The target is the bacterial sulfurtransferase complex subunit TusB.

Target sequence: MLVLIKSSPDTDEGRRGLKMARDLSADIVFLQDGVYFALSEMIDGFCGTAYATEEDLALRGLRDRVNGVKVVGWEELVDMMADEEKVIGAI

Starting binder: GHNNFFFFIDVIKEAIRNALRKPLDKKEAEKAVRRFQRLLEKLEKELEEALEGDEDDEFFFSSEEELEEFEELLKIIKRAIEELKRKLQ

Here is the predicted structure of the unmutated complex.
């Protein structure tokens, strides 16, 4: 199961999306403004695999500042969406 | 409320934009075509299963707008595949 988060940690939507991923024991992909979660302690202790998109990190100048996430390109994102039985988002 | 799968349109549009933004060599373009084909096939199968459900109503689509949005998503993916295939010629 894969949860896609496009909303920033400053939003209720982004924070609810992270909580949903934890509750569902899902993997999570941060994209668009959601990539700011990769700079925050909010994902500390996340049990699933957390990803952030290369393109969105690069666009925001964040590539060298990520912590606790695997960086993936659009290629891996499409593969994950095709491979996962259930995809939720983007939130 | 509805499933969030209709919100995929923005994510898929961004993936398509990224695939088309940079020059791809023929091998990269071929891989991109296969990736989007796999996604398209998955979504087409999900549509087919939703329309062949055991009930008379269309549970997968609670409204005509939801079906139209899903069909537009499939069209967007198909157009992206054709664009990428042109790079293989």
């Amino acid at each position: 199961m894969l949860v896609l988060i496009k909303s920033s940690p400053d939003t209720d939507e982004g924070r609810r999306g992270l909580k949903m991923a934890r509750d569902l024991s899902a993997d999570i992909v941060f994209l668009q403004d959601g990539v700011y979660f990769a700079l925050s302690e909010m994902i500390d202790g996340f049990c699933g695999t957390a990803y952030a998109t290369e393109e969105d990190l690069a666009l925001r100048g964040l590539r060298d500042r990520v912590n606790g996430v695997k960086v993936v390109g659009w290629e891996e994102l499409v593969d994950m969406m095709a491979d996962e039985e259930k995809v939720i988002g983007a939130i | 409320g509805h499933n969030n799968f209709f919100f995929f349109i923005d994510v898929i549009k961004e993936a398509i934009r990224n695939a088309l933004r940079k020059p791809l060599d023929k091998k990269e373009a071929e891989k991109a075509v296969r990736r989007f084909q796999r996604l398209l096939e998955k979504l087409e199968k999900e549509l087919e299963e939703a329309l062949e459900g055991d009930e008379d109503d269309e549970f997968f689509f609670s409204s005509e707008e939801e079906l139209e949005e899903f069909e537009e998503l499939l069209k967007i993916i198909k157009r992206a595949i054709e664009e990428l295939k042109r790079k293989l010629q």

All structures and binding outcomes here are computed predictions, not measurements.

Problem: Would N4S and N18R hurt the binder's predicted grip on the target?

Solution: Yes, it should weaken relative to the reference, the best design so far. On helix 1, R18 keeps N18's packing against target E55 and W74 and adds a salt bridge to E55. Position 4 remains peripheral, while binder F8 slips off target L4 and G89. Neither change can be blamed alone.

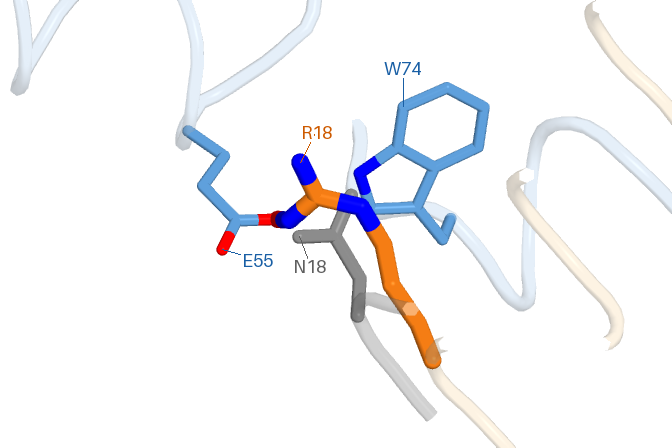
N18R beside target E55 and W74, with the old side chain gray, the new one orange and target residues blue. Each close-up shows one of several predicted models, with close polar atoms joined by dashes; the description keeps to bonds found in a majority of the models.

Problem: Sort the binder with F8S, N18R and L39M into a predicted bin: stronger, weaker or unchanged.

Solution: Weaker. F8 rests against target L4, M81, V87 and G89, a patch that small, polar serine only grazes. That is the likeliest cost, since R18 again pairs with target E55 and M39 keeps leucine's partners.

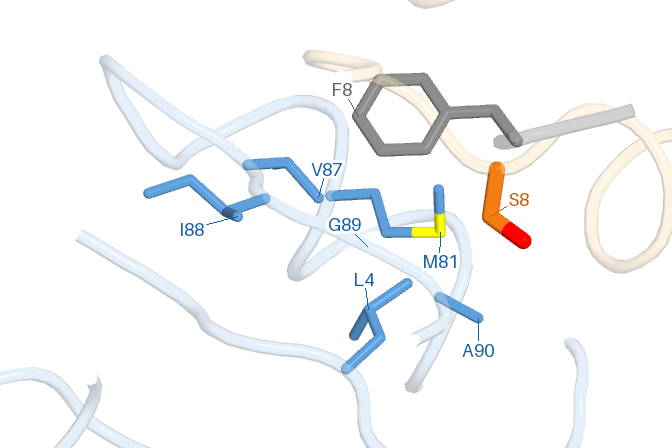
F8S near target L4, M81, V87 and G89.

Problem: Is predicted binding preserved, improved or reduced following F36V and R38F?

Solution: Greatly reduced, with no reliable placement of the binder. On the reference's helix 2, F36 lies against target W74 and V78, and R38 pairs with target D79 and D83. Valine has less reach and phenylalanine no charge, so both may contribute.

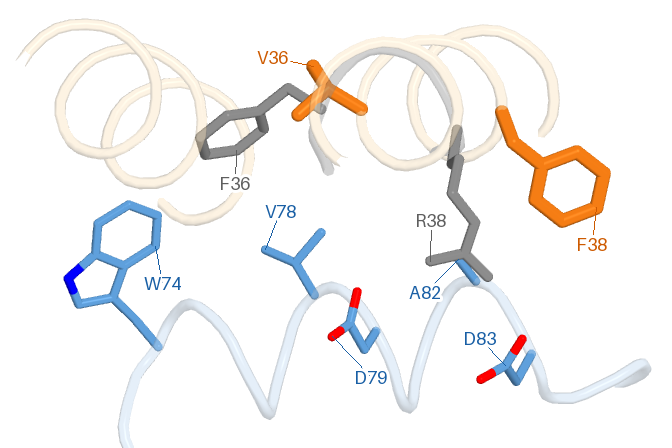
F36V and R38F with target W74, V78, D79 and D83.

Problem: Suppose someone swaps in F7L, R38K and L39F. Is that a predicted upgrade?

Solution: No, a large downgrade. L7 gains packing on target L4, K6, L31 and A90, and F39 keeps leucine's partners. However, K38 pairs only with target D83, and binder V11 and I12 lose hydrophobic contacts. Lysine may be less able than arginine to span two acids.

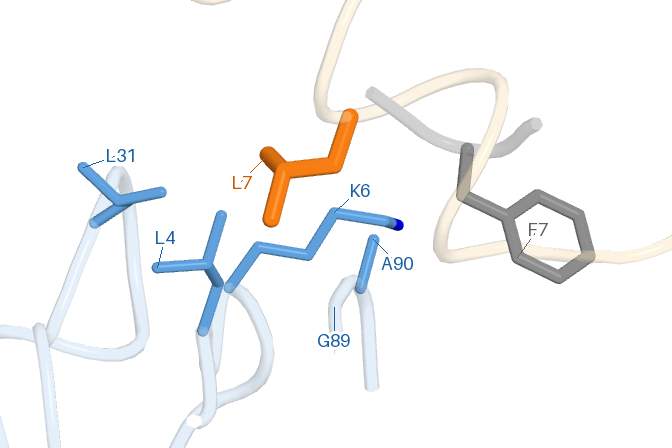
F7L among target L4, K6, L31 and A90.

Problem: I am working through a panel of designs: do F8L, R38H and E46A make the binder stick better?

Solution: No, predicted binding is worse. L8 keeps target L4 and V87 but misses M81 and G89. H38 offers a hydrogen bond to target D83 in place of two salt bridges. Either loss seems more important than E46's faint contact with target E85.

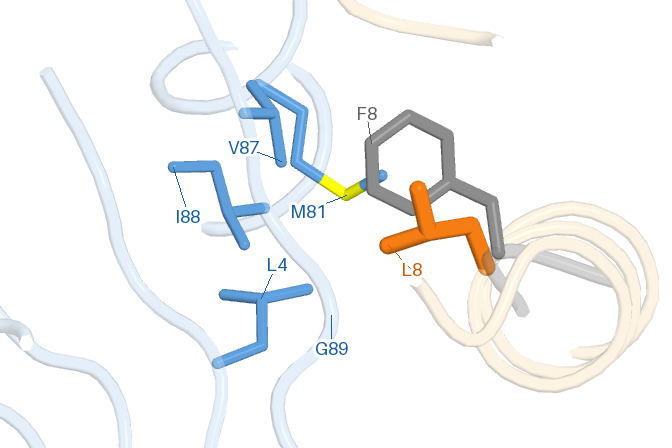
F8L beside target L4, M81, V87 and G89.

Problem: Would V11A and K42D hurt the modelled grip?

Solution: Yes, severely, and no trustworthy complex emerges. In the reference, V11 touches target L31 and M81, while K42 hydrogen-bonds to the backbone of target M81 and E84. Alanine offers less hydrophobic surface, and aspartate cannot donate those bonds and may be repelled by nearby acids.

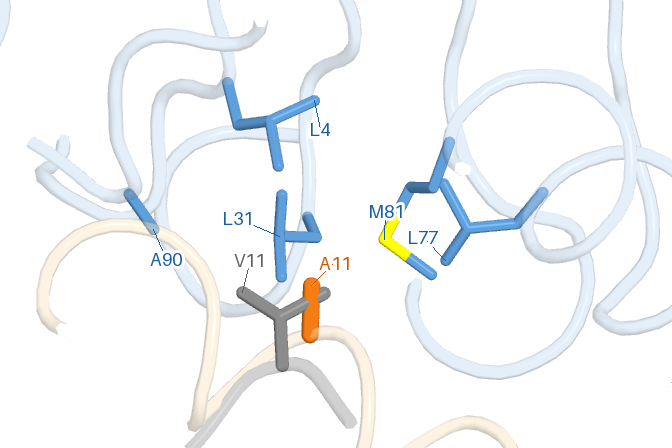
V11A near target L31 and M81.

Problem: Is the mutant with F36M and L39Y predicted to bind more strongly, more weakly or the same?

Solution: Much more weakly, in a shifted position. M36 loses F36's hold on target W74 and V78. Y39 keeps target V78 and hydrogen-bonds to the E75 backbone, but leaves M81 and A82. Binder F8 also loses most of its partners. Tyrosine may fit poorly in leucine's place.

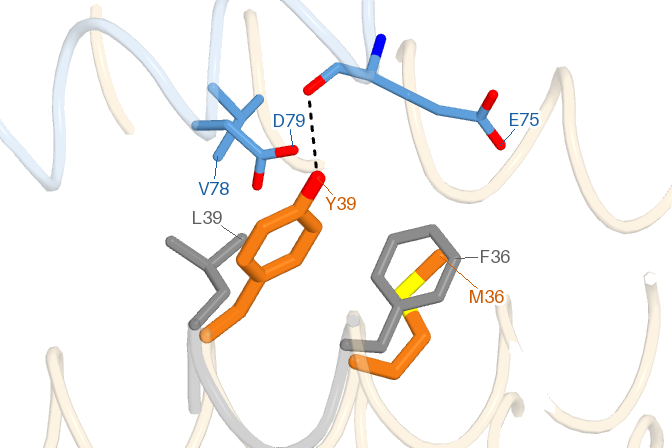
L39Y and F36M with target E75, V78 and D79, the old binder overlaid on the new pose.

Problem: Do R35Y and K42N preserve, improve or reduce expected binding?

Solution: They reduce it sharply, leaving the binding mode uncertain. In the reference, R35 lies along target E75 and forms a salt bridge with D79. The mutant removes that charge and K42's, plausibly making helix 2 a poorer match for this acidic surface.

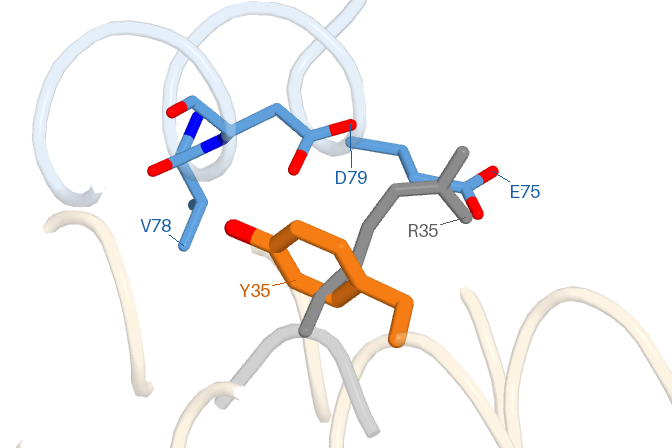
R35Y near target E75, V78 and D79.

Problem: Suppose the binder receives F8W and A19L. Would that upgrade predicted binding?

Solution: No, it is a major downgrade. Despite its size, W8 touches only target M81 and V87. L19 meets target E75, whereas alanine sits against W74. Extra bulk may spoil a close fit at either site.

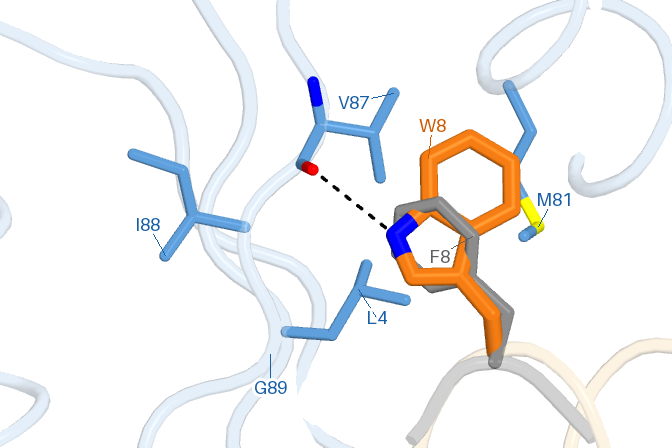
F8W with target L4, M81, V87 and G89.

Problem: In your view, do N4Q, F7L and I12M help the binder stick?

Solution: No, predicted binding is far worse. Q4 gains packing on target I91, L7 meets target K6, and M12 keeps target M81. The binder shifts, however, and its F8 leaves target L4 and G89. These contacts do little to explain so large a drop.

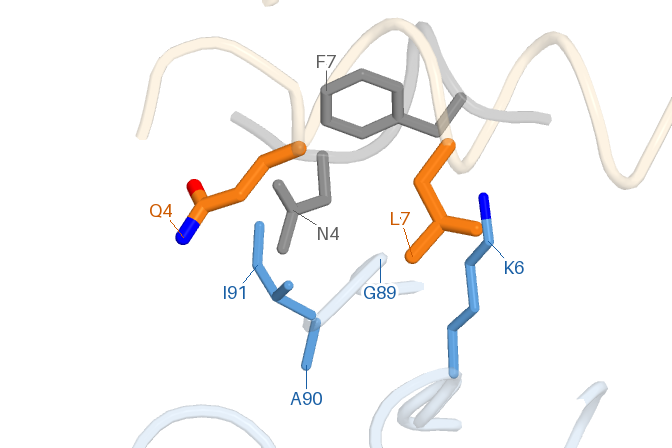
N4Q and F7L near target K6 and I91, the old binder overlaid on the new pose.

Problem: Would N4S, F5Y and F36L loosen the predicted grip?

Solution: Yes, greatly. S4 stays marginal and Y5 gains target K86, but L36 has no lasting hold on target W74 or V78. Binder K42 also loses its hydrogen bond to target M81. Like methionine, leucine seems unable to replace the ring at position 36.

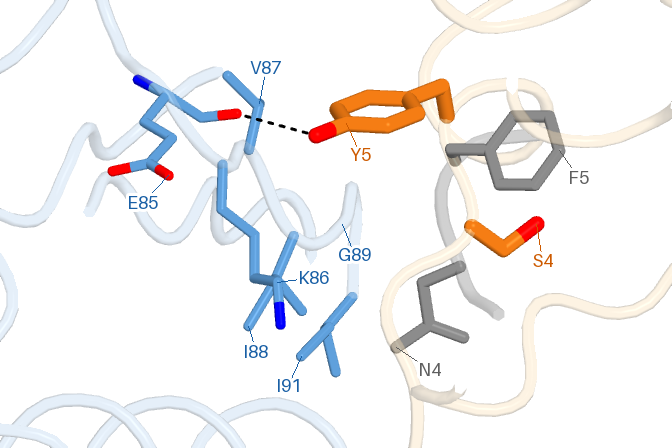
N4S and F5Y beside target K86, G89 and I91.

Problem: Sort R35G with R38P by predicted binding: stronger, weaker or unchanged.

Solution: Far weaker, without a dependable docked structure. The reference's salt bridges to target D79 and D83 depend on these arginines. Glycine and proline also tend to destabilize helices, so helix 2 itself may suffer.

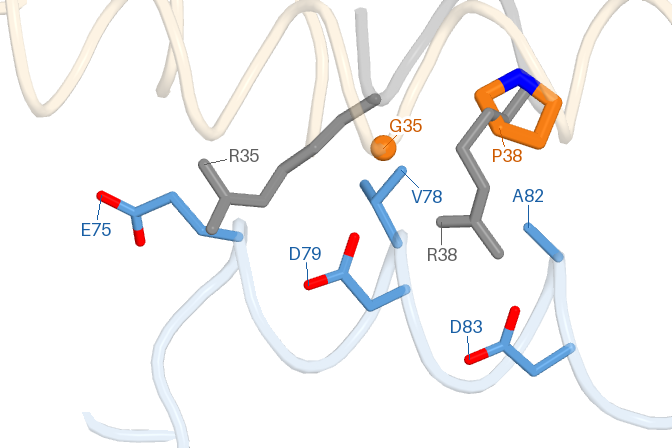
R35G and R38P with target E75, D79 and D83.

Problem: Is modelled binding preserved, improved or reduced following F7L, A19G and R35S?

Solution: Heavily reduced. L7 meets target G89, while G19 only brushes target W74. S35 touches target V78 and hydrogen-bonds to D79, but gives up arginine's salt bridge and its packing on E75. The lost charge and the lost methyl at position 19 are both plausible costs.

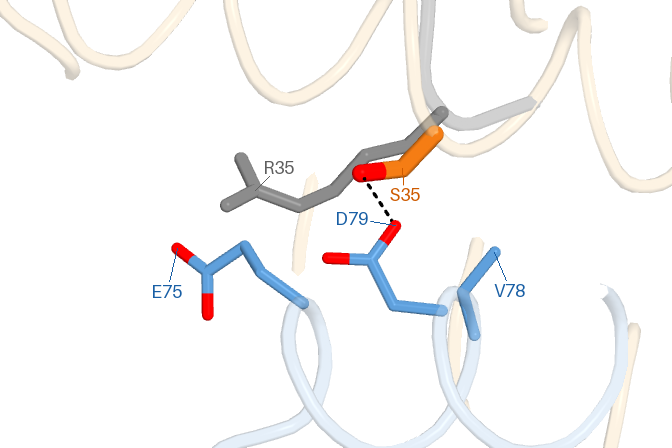
R35S beside target E75, V78 and D79.

Problem: Suppose someone swaps in F7E, N18R and K22A. Is that a predicted upgrade?

Solution: Yes, and this mutant becomes the reference. R18 keeps target W74 and now forms salt bridges with both E55 and D56. E7 replaces a scarcely engaged ring and packs against target K6 and A90, while loop position 22 has no stable contact either way. Binder E14 no longer sits near the like charge of target D56.

Better charge matching is a reasonable explanation, but N18R also appears in two weaker mutants, so credit belongs to the combination. Binder F8 loses target L4 and G89 here too, so that loss need not be decisive.

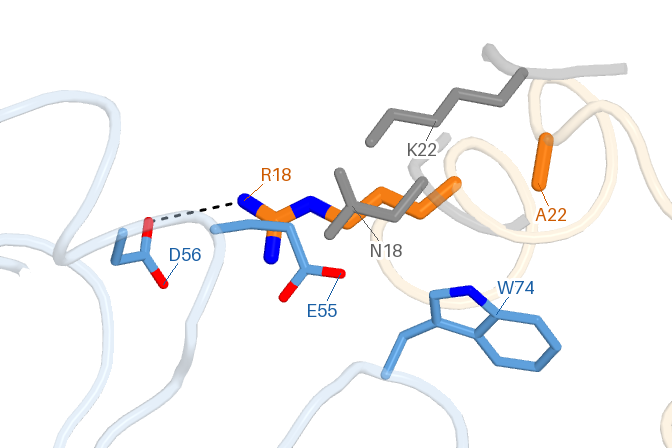
N18R and K22A with target E55, D56 and W74.

Problem: Next on my panel are A15L and R86A: do they make the binder stick better?

Solution: Yes, predicted binding improves, and both join the reference. On helix 1, A15 hardly reaches target W74 and V78, whereas leucine packs against both and L77, apparently filling spare hydrophobic space. Position 86, on helix 3, stays off the interface, making A15L the likelier contributor, though it is not tested alone.

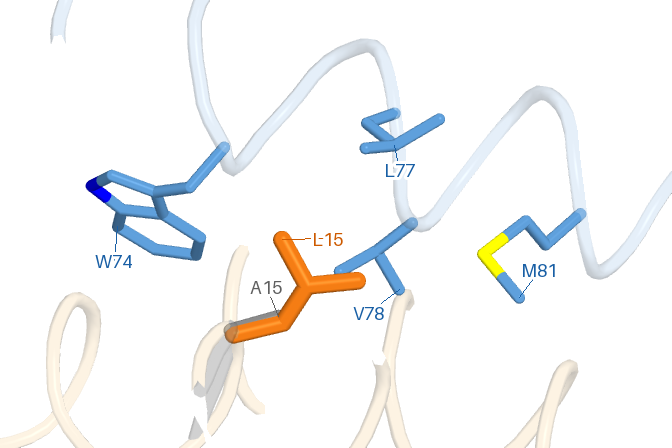
A15L among target W74, L77, V78 and M81.

Problem: Would L67E, I76D and K78R hurt the expected grip?

Solution: Yes, it weakens. None of these helix 3 positions steadily touches the target, before or after. Elsewhere, binder V11 gains packing, while E7, I12 and R35 each lose a contact. Replacing hydrophobic residues with acids may disturb the binder's fold.

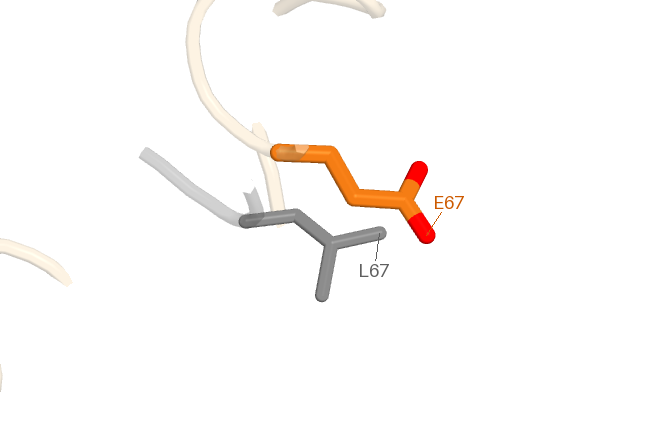
L67E, the old binder overlaid on the new pose, with no target residue close enough to draw.

Problem: Which predicted bin suits E14D, D57I and L73A: stronger, weaker or unchanged?

Solution: Weaker. Unlike E14 in the reference, D14 hydrogen-bonds to target Q32, but it also brings negative charge near target D56. Binder E7 gains a salt bridge to target K6, and positions 57 and 73 stay off the interface. Repulsion or poorer internal packing could outweigh the gains.

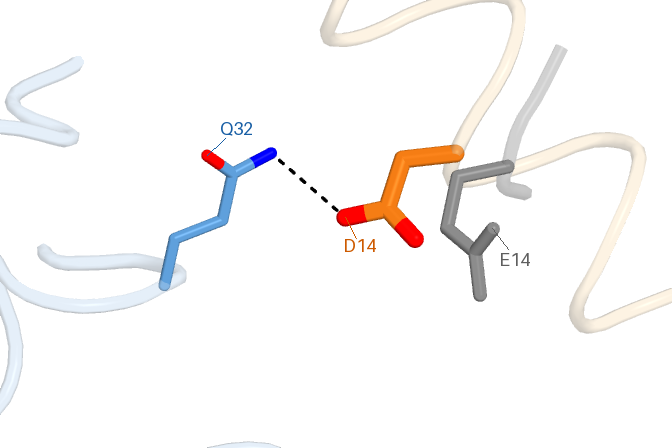
E14D beside target Q32.

The best design carries F7E, A15L, N18R, K22A and R86A. It is predicted to bind far better than the starting binder, with a confidently modelled interface.

Final binder: GHNNFFEFIDVIKELIRRALRAPLDKKEAEKAVRRFQRLLEKLEKELEEALEGDEDDEFFFSSEEELEEFEELLKIIKRAIEELKAKLQ

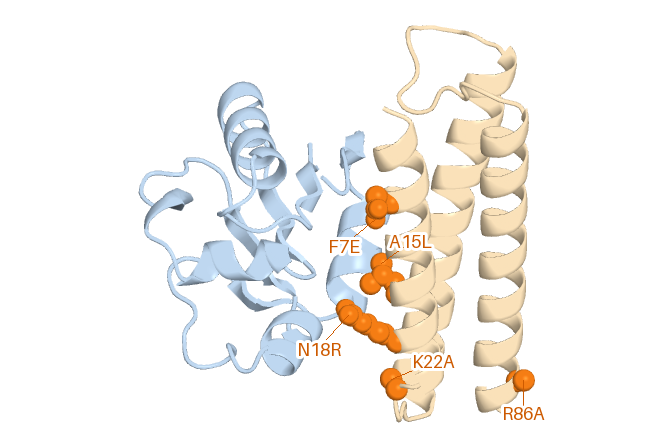
The final complex, target pale blue and binder pale orange, with side chains that differ from the start as orange spheres.

The predictions favor close hydrophobic packing on target W74, L77, V78, M81 and V87. The binder supplies it with phenylalanine at 8 and 36, leucine at 15 and 39, V11, I12 and a small alanine at 19. In the final model, binder A22, L24 and A32 also touch target W74.

Around that patch, the predictions favor positive side chains: binder R18 for target E55 and D56, R35 and R38 for target D79 and D83, and K42 for the backbone of target M81 and E84. Binder E7 sits beside target K6.

They disfavor mutants that replace F8 or F36, put rings at 39, alter helix 2's interface arginines or K42, crowd an acid against target D56, or strip hydrophobic residues from helix 3. Because changes come in groups, each position's role remains an inference.